# Changes to an antibody Fv against ribosomal protein S11

The target was ribosomal protein S11 from Chlorarachniophyceae: MVITGGMINKFKIKIPLRNKDKIDKKCPFYGKINLRGRILRGKVRKIKMKSTVIIRIDYLKFLKKYNRFVKRHKNIPAHLSNLLTCKVGDIVIIAECRPISKTVRFNVIKVFSKVIPDA

The starting Fv, numbered sequentially along its heavy (HC) and light (LC) chains, was: VH: QVQLVQSGAEVKKPGASVKVSCKASGYTFTDYNINWVRQATGQGLEWMGGMELADDFIGYAQKFQGRVTMTTNTAISTAYMELSSLRSEDTAVYYCVRTPGYLYLYYDDNWGDPWGQGTLVTVSS VL: QSVLTQPPSASGTPGQRVTISCSGSSSDLSYYSISWYQQLPGTAPKLLIYSDSRRASGVPDRFSGSKSGTSASLAIGGLQSEDEADYYCAATDNYIPPYMVFGGGTRLTVL

The two are predicted to dock like this:
Amino acid sequence: MVITGGMINKFKIKIPLRNKDKIDKKCPFYGKINLRGRILRGKVRKIKMKSTVIIRIDYLKFLKKYNRFVKRHKNIPAHLSNLLTCKVGDIVIIAECRPISKTVRFNVIKVFSKVIPDA
Amino acid sequence: QVQLVQSGAEVKKPGASVKVSCKASGYTFTDYNINWVRQATGQGLEWMGGMELADDFIGYAQKFQGRVTMTTNTAISTAYMELSSLRSEDTAVYYCVRTPGYLYLYYDDNWGDPWGQGTLVTVSS
Amino acid sequence: QSVLTQPPSASGTPGQRVTISCSGSSSDLSYYSISWYQQLPGTAPKLLIYSDSRRASGVPDRFSGSKSGTSASLAIGGLQSEDEADYYCAATDNYIPPYMVFGGGTRLTVL
């Protein structure tokens, strides 16, 4: 298991059931990938082919000249395990990992829908 | 000045619903969260749920899941809490309370401040 | 039961220092931000301490907060008669989703 107990507790991660025979090696739950580094919150902007999602990360930048913060954002590609489902607009937690490809260095570890499931 | 002003007291019968409003002023409404907390007479504070306006995310306490709905109208800086299928044990004062949005969490000293004045909801047959 | 446990009552005489505890049962509080609220009779709660140990604006420096392991504490030095109130700790997970839980409250009596 590549996700640590500390991550599970802090972000209340539910490890998805391994209900598929073919789990890719880049899966953060059952694959061969080490999660380390930054953990970021973002919103799904785009779902791409090859198990990649584009995540909008918002942050504050301090402008010394004006002595205030402004909102900024950047888009980060992240790997999405085939055990997870998300749609555009969902809030996600992504964790830094070893490079999966030239541009993909993060994995999605939790998905939150905009609407709370289960009424 | 920063204020949360709630709707007035309500009397309801068991099985009915109640919708309490909370109007915010004096700050940027969408930079903050609104939480709902209730207190039955002589009892402690009980968190019901919270709303994050930055990304329209809502968390409900498990006890109230299925009975509570929290919404906003950002054009008038107002949050709402609706509780359905009322029972006598739902008799309480209901508060809204502001907390910083996630981007401002470590930069803002306005944590759990202000609270609304409270809305008494009485459920009786 | 509450995830956070407080003693139901506390007391002291004017000028003394009183400490009110707030403990997670088996939970590690390092994942949560702890805040403290004062509630005078018939009023809405008022923020005293946030982010474990930071005083809210206008709160006298005789109020202080701390957190260690599974426990948090509110200390009130130089106890005064107007400090007689109910005190609540709250744990928040300000990451995702919004989450807040209150302790059961402590009734402070100034003798």

All structures and effects on binding here were a prediction model's estimates, presumably reasonable but never measured.

## HC Y107→F

HC Y107 rested against target L60 and F69. Removing its hydroxyl was predicted to be neutral, and the starting design remained the current lead. The phenylalanine kept no steady contact, while HC F57 gained one with target I91, suggesting that the tyrosine's contacts were dispensable.

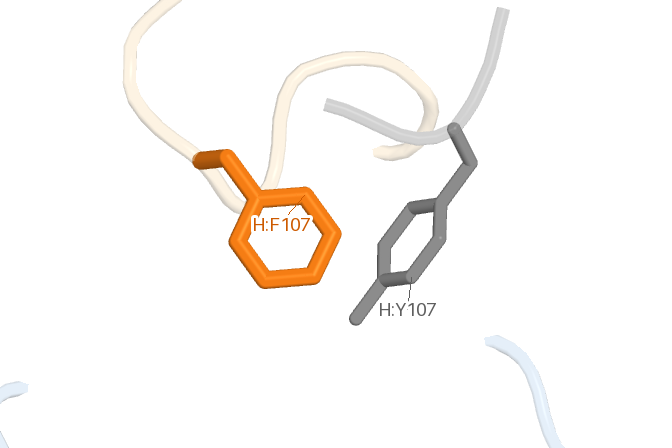
HC Y107→F, with the old binder overlaid on the new pose, the old side chain gray and the new orange; target residues, blue in other close-ups, were too distant to draw. Only one of the repeated predictions is pictured each time, with dashes for its possible hydrogen bonds; a bond that most other predictions lack is treated as absent in the text.

## HC Y102→E

The ring of HC Y102 lay against target R41. Glutamate here was predicted to diminish binding greatly. No reliable pose emerged; an aromatic face may have suited the arginine better than an opposite charge did.

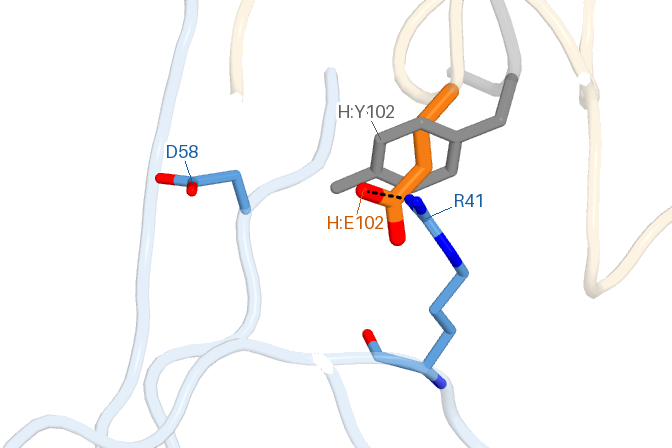
HC Y102→E beside target R41 and D58.

## HC D55→V, Y102→D and Y107→V

HC D55 formed salt bridges with target R41 and K43 and touched I91. HC Y102 met target R41, and HC Y107 met target L60 and F69. The triple mutant was a far poorer predicted binder. Its placement was uncertain, and lost charge pairing could not be separated from lost aromatic packing.

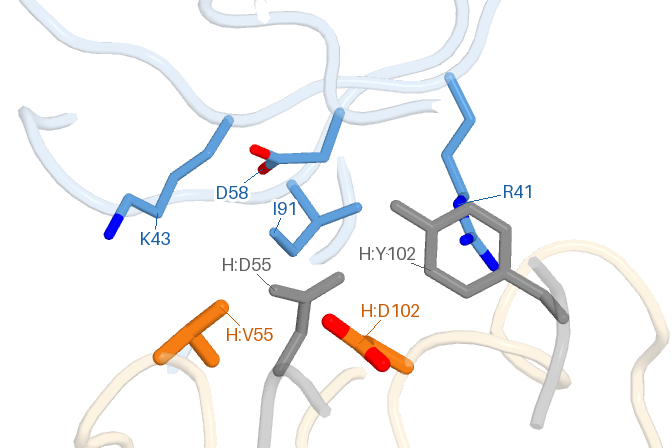
HC D55→V and Y102→D with target R41, K43, D58 and I91.

## HC Y102→T, Y104→K and Y107→K

Together, these CDR-H3 tyrosines covered target R41, L60, F69 and K71. The calculation strongly disfavored their replacement and gave no dependable pose. Losing the rings, or adding lysines near a basic surface, could have been responsible.

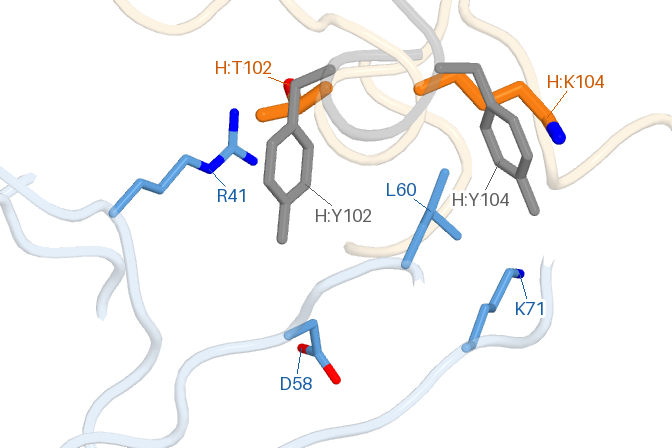
HC Y102→T and Y104→K overlaid on the earlier pose, with target R41, D58, L60 and K71.

## HC L103→F

HC L103 nestled against the target strand at D58, Y59 and L60. Phenylalanine was predicted to be highly deleterious. The complex could not be modelled with confidence, perhaps because a larger, rigid ring did not fit where leucine had.

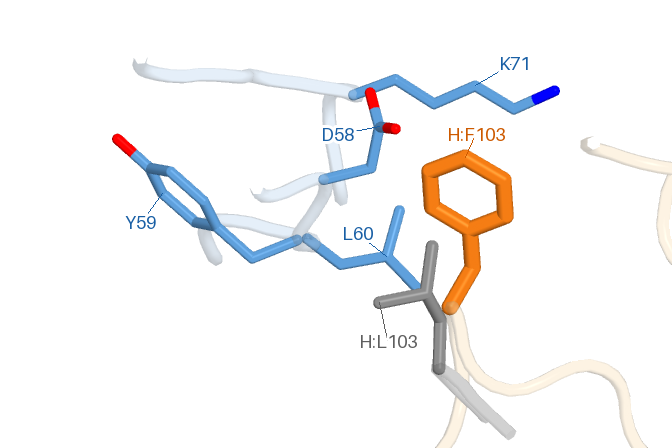
HC L103→F near target D58, Y59, L60 and K71.

## HC G59→M and Y102→E

HC G59 grazed target I116, while HC Y102 leaned on target R41. Predicted binding was sharply diminished in this mutant, which had no trustworthy pose. Because HC Y102→E had done likewise alone, the result said little about methionine.

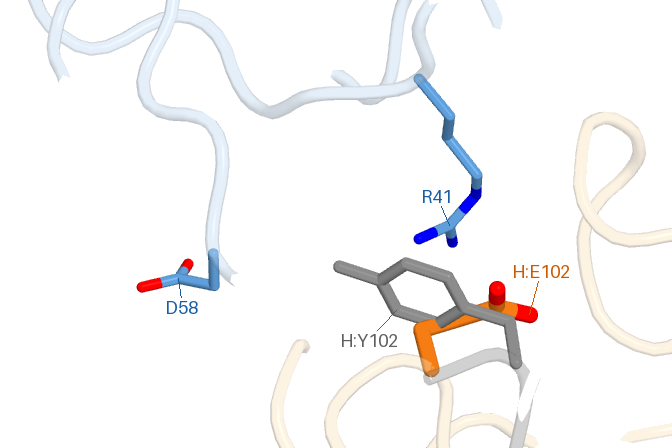
The double mutant's HC Y102→E change, with target R41 and D58.

## HC L103→F, HC Y107→F and LC I96→V

HC L103 and HC Y107 shared target L60 among their contacts, and LC I96 touched target R41 and F112. Changing all three gave a much poorer predicted binder with no settled placement. HC L103→F, already disfavored alone, was probably enough to explain it.

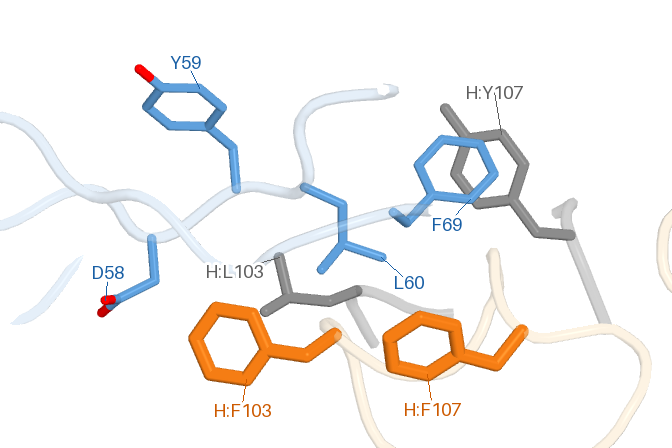
HC L103→F and Y107→F with target D58, Y59, L60 and F69.

## LC Y95→F

LC Y95 contacted target F11 and I93, hydrogen-bonded to the backbone of target I39, and used its own backbone to bond with target R41. The change was predicted to be neutral and was not kept. Phenylalanine preserved the packing and the R41 bond but lost the I39 bond, so the hydroxyl seemed unimportant. Elsewhere, HC F57 reached target I91, and HC D55 lost its salt bridge to target K43.

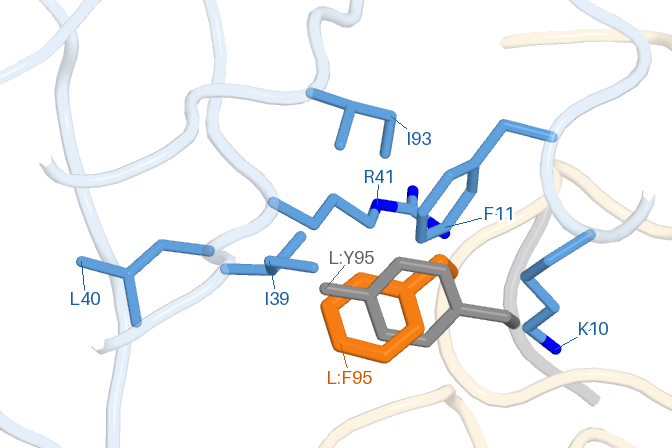
LC Y95→F among target F11, I39, R41 and I93.

## HC E52→D and I58→T

HC E52 formed a salt bridge with target R41, and HC I58 brushed target I116. This pair of changes was heavily disfavored by the calculation. Without a credible pose, neither the shorter acid nor the more polar threonine could be singled out.

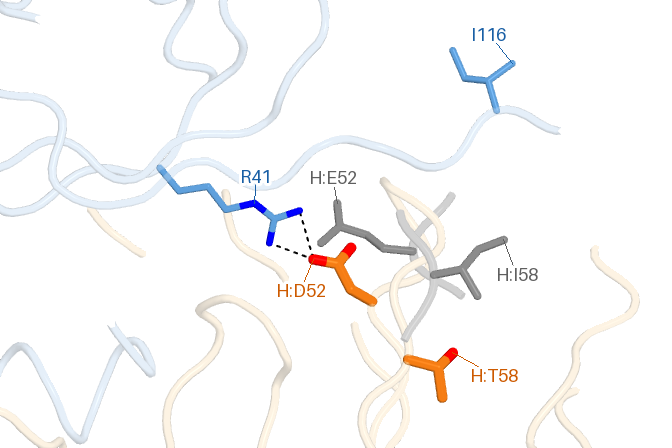
HC E52→D and I58→T with target R41 and I116.

## LC I96→L

LC I96 sat against target R41 and F112. Its isomer leucine was predicted to boost binding, and this mutant became the current lead.

Leucine kept target F112 and exchanged R41 for I91. HC F57 also met target I91, and HC Y60 formed backbone-to-backbone hydrogen bonds with target K114 and I116, although HC D55 lost its bridge to target K43. Moving the side chain's branch point may have improved the hydrophobic fit and let the target's C-terminal tail settle against the heavy chain.

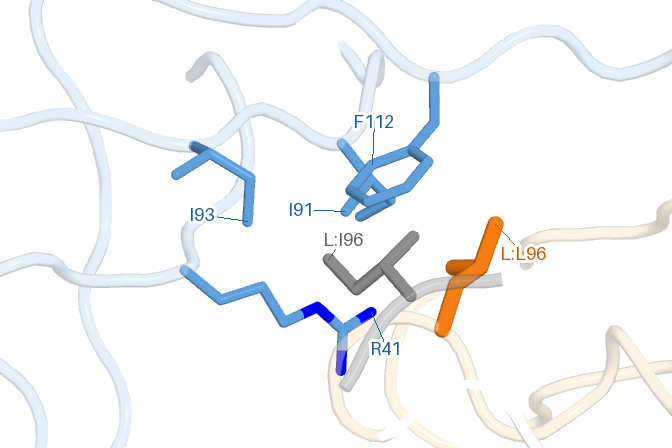
LC I96→L among target R41, I91, I93 and F112.

## HC F57→E and LC Y95→I

In the current lead, HC F57 touched target I91 and K114, while LC Y95 contacted target F11, R41, I93 and F112. Replacing both was predicted to be severely deleterious. No convincing pose remained, plausibly because aromatic cover had been stripped from a largely hydrophobic patch, though neither change was isolated.

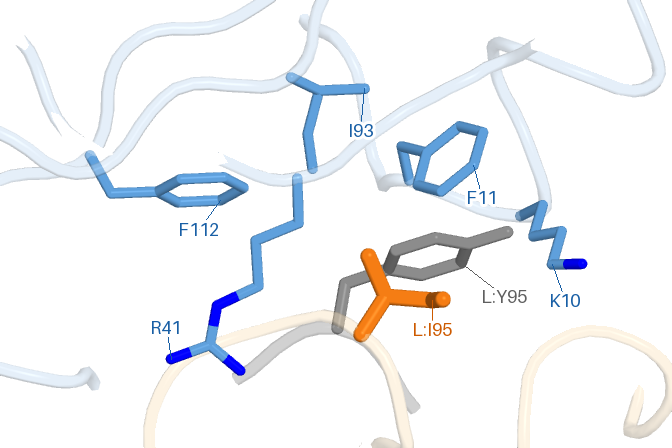
LC Y95→I with target K10, F11, R41, I93 and F112.

## HC E52→D, G59→L and G112→D

HC E52 paired with target R41, HC G59 skimmed target K114 and I116, and HC G112 had no lasting contact. The mutant was a better predicted binder, and all three changes entered the current lead.

HC L59 now pressed against target K114, HC D52 scarcely reached target R41, and HC D112 made no steady contact. The added packing may have helped, but the contacts were otherwise a poor explanation: HC D55 approached the like-charged target D58, HC Q65 lost target V115, and LC Y31 lost target K10.

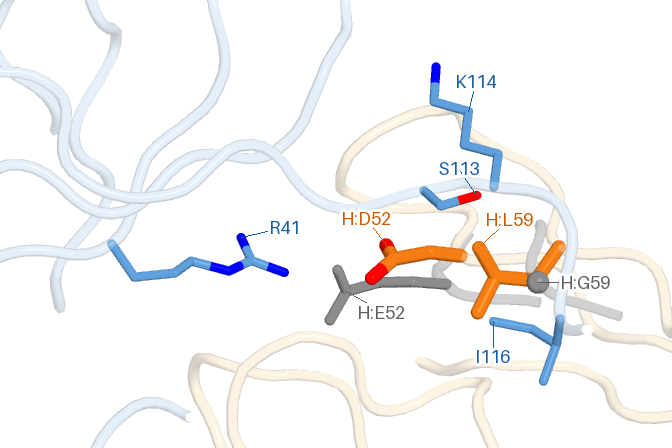
HC G59→L and E52→D with target R41, S113, K114 and I116.

## HC I58→K

HC I58 made only glancing contact with target K114. Lysine was predicted to diminish binding substantially. It just grazed target I116, so the contacts did not explain the loss. Together with the earlier threonine-containing mutant, the result hinted that this position preferred a hydrophobic side chain.

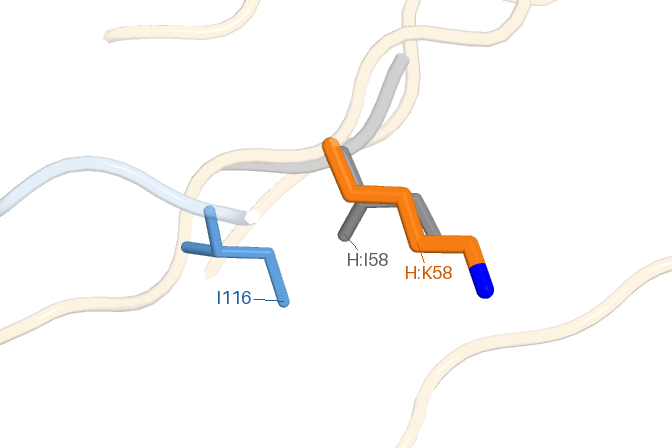
HC I58→K near target I116, with the old binder overlaid on the new pose.

## HC L59→V and LC L96→Y

HC L59 lay against target K114, and LC L96 against target I91 and F112. The calculation favored the double mutant, which became the current lead.

Valine touched both K114 and I116 of the target. Tyrosine spread across target F11, R41, I93 and F112, taking over hydrophobic contacts from LC Y95. HC D52 formed a salt bridge with target R41, HC D55 met target K43, and HC F57 reached target D90. A broader ring and a snugger fit to the tail could each have contributed.

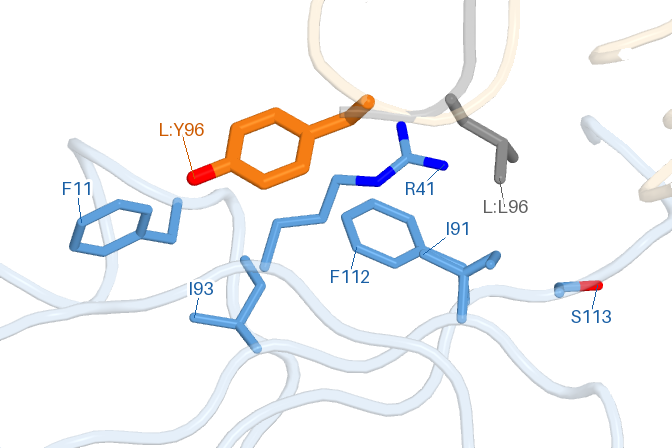
LC L96→Y among target F11, R41, I91, I93 and F112.

## HC V59→G

HC V59 supported target K114 and I116. Restoring glycine produced a poorer predicted binder, so valine stayed. Glycine only brushed target K114, and HC F57 lost target D90 and F112. The valine side chain thus appeared to steady both the tail and the neighboring packing.

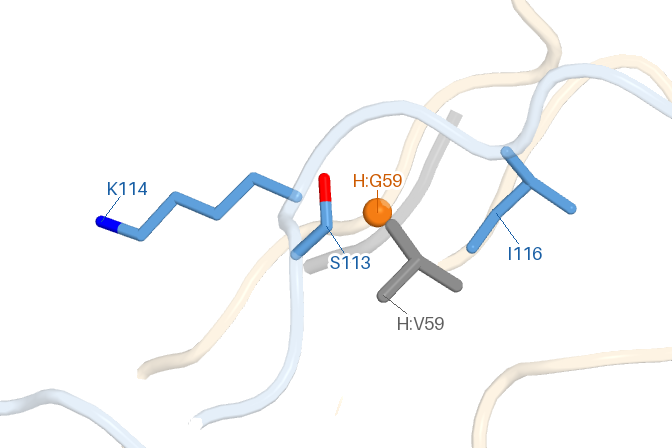
HC V59→G beside target S113, K114 and I116.

## HC L103→Y

HC L103 now contacted target D58 and Y59. Tyrosine was strongly disfavored by the calculation and was not kept. It touched only target D58, and the pose shifted, separating HC W47 and HC A61 from target A119 and HC F57 from target D90. As with phenylalanine, the ring was probably too bulky for the site.

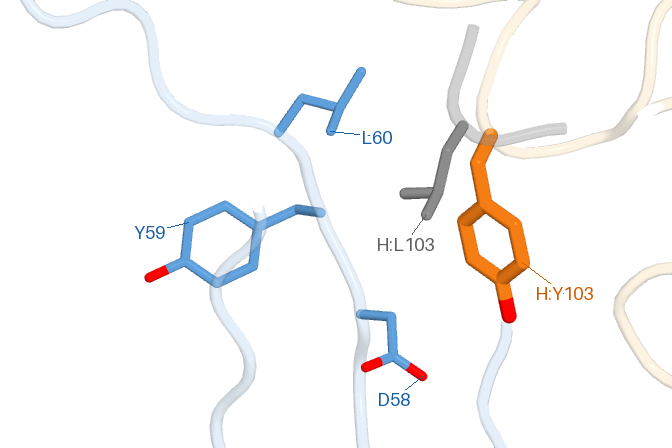
HC L103→Y beside target D58, Y59 and L60.

## HC E52→D, G59→V and G112→D with LC I96→Y

The best design carried these four changes. It was a far better predicted binder than the starting Fv, with a confidently modelled interface.

Its sequence was: VH: QVQLVQSGAEVKKPGASVKVSCKASGYTFTDYNINWVRQATGQGLEWMGGMDLADDFIVYAQKFQGRVTMTTNTAISTAYMELSSLRSEDTAVYYCVRTPGYLYLYYDDNWDDPWGQGTLVTVSS VL: QSVLTQPPSASGTPGQRVTISCSGSSSDLSYYSISWYQQLPGTAPKLLIYSDSRRASGVPDRFSGSKSGTSASLAIGGLQSEDEADYYCAATDNYYPPYMVFGGGTRLTVL

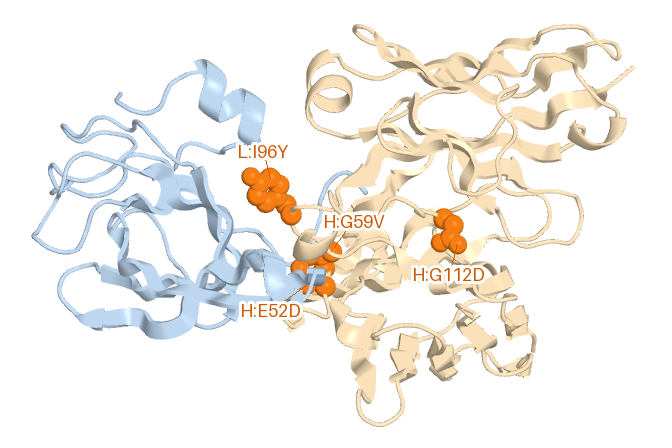
The final complex, with the target pale blue, the binder pale orange and side chains differing from the start as orange spheres.

The predictions favored a binder that covered the target's hydrophobic patch at F11, I91, I93 and F112, here chiefly with the rings of LC Y96 and HC F57. Target R41 was met by the acids HC D52 and HC D55 and by the aromatics HC Y102 and LC Y95. Along the target's tail, a compact hydrophobic side chain at HC 59 was preferred to glycine, beside backbone hydrogen bonds from HC Y60. Leucine suited HC 103, while HC Y104 and HC Y107 covered target L60 and HC D31 paired with target K71.

The changes to avoid, by these predictions, were aromatic rings at HC 103, glutamate at HC 102, lysine at HC 58 and the removal of several interface rings at once. The hydroxyls of HC Y107 and LC Y95 appeared optional in the starting design.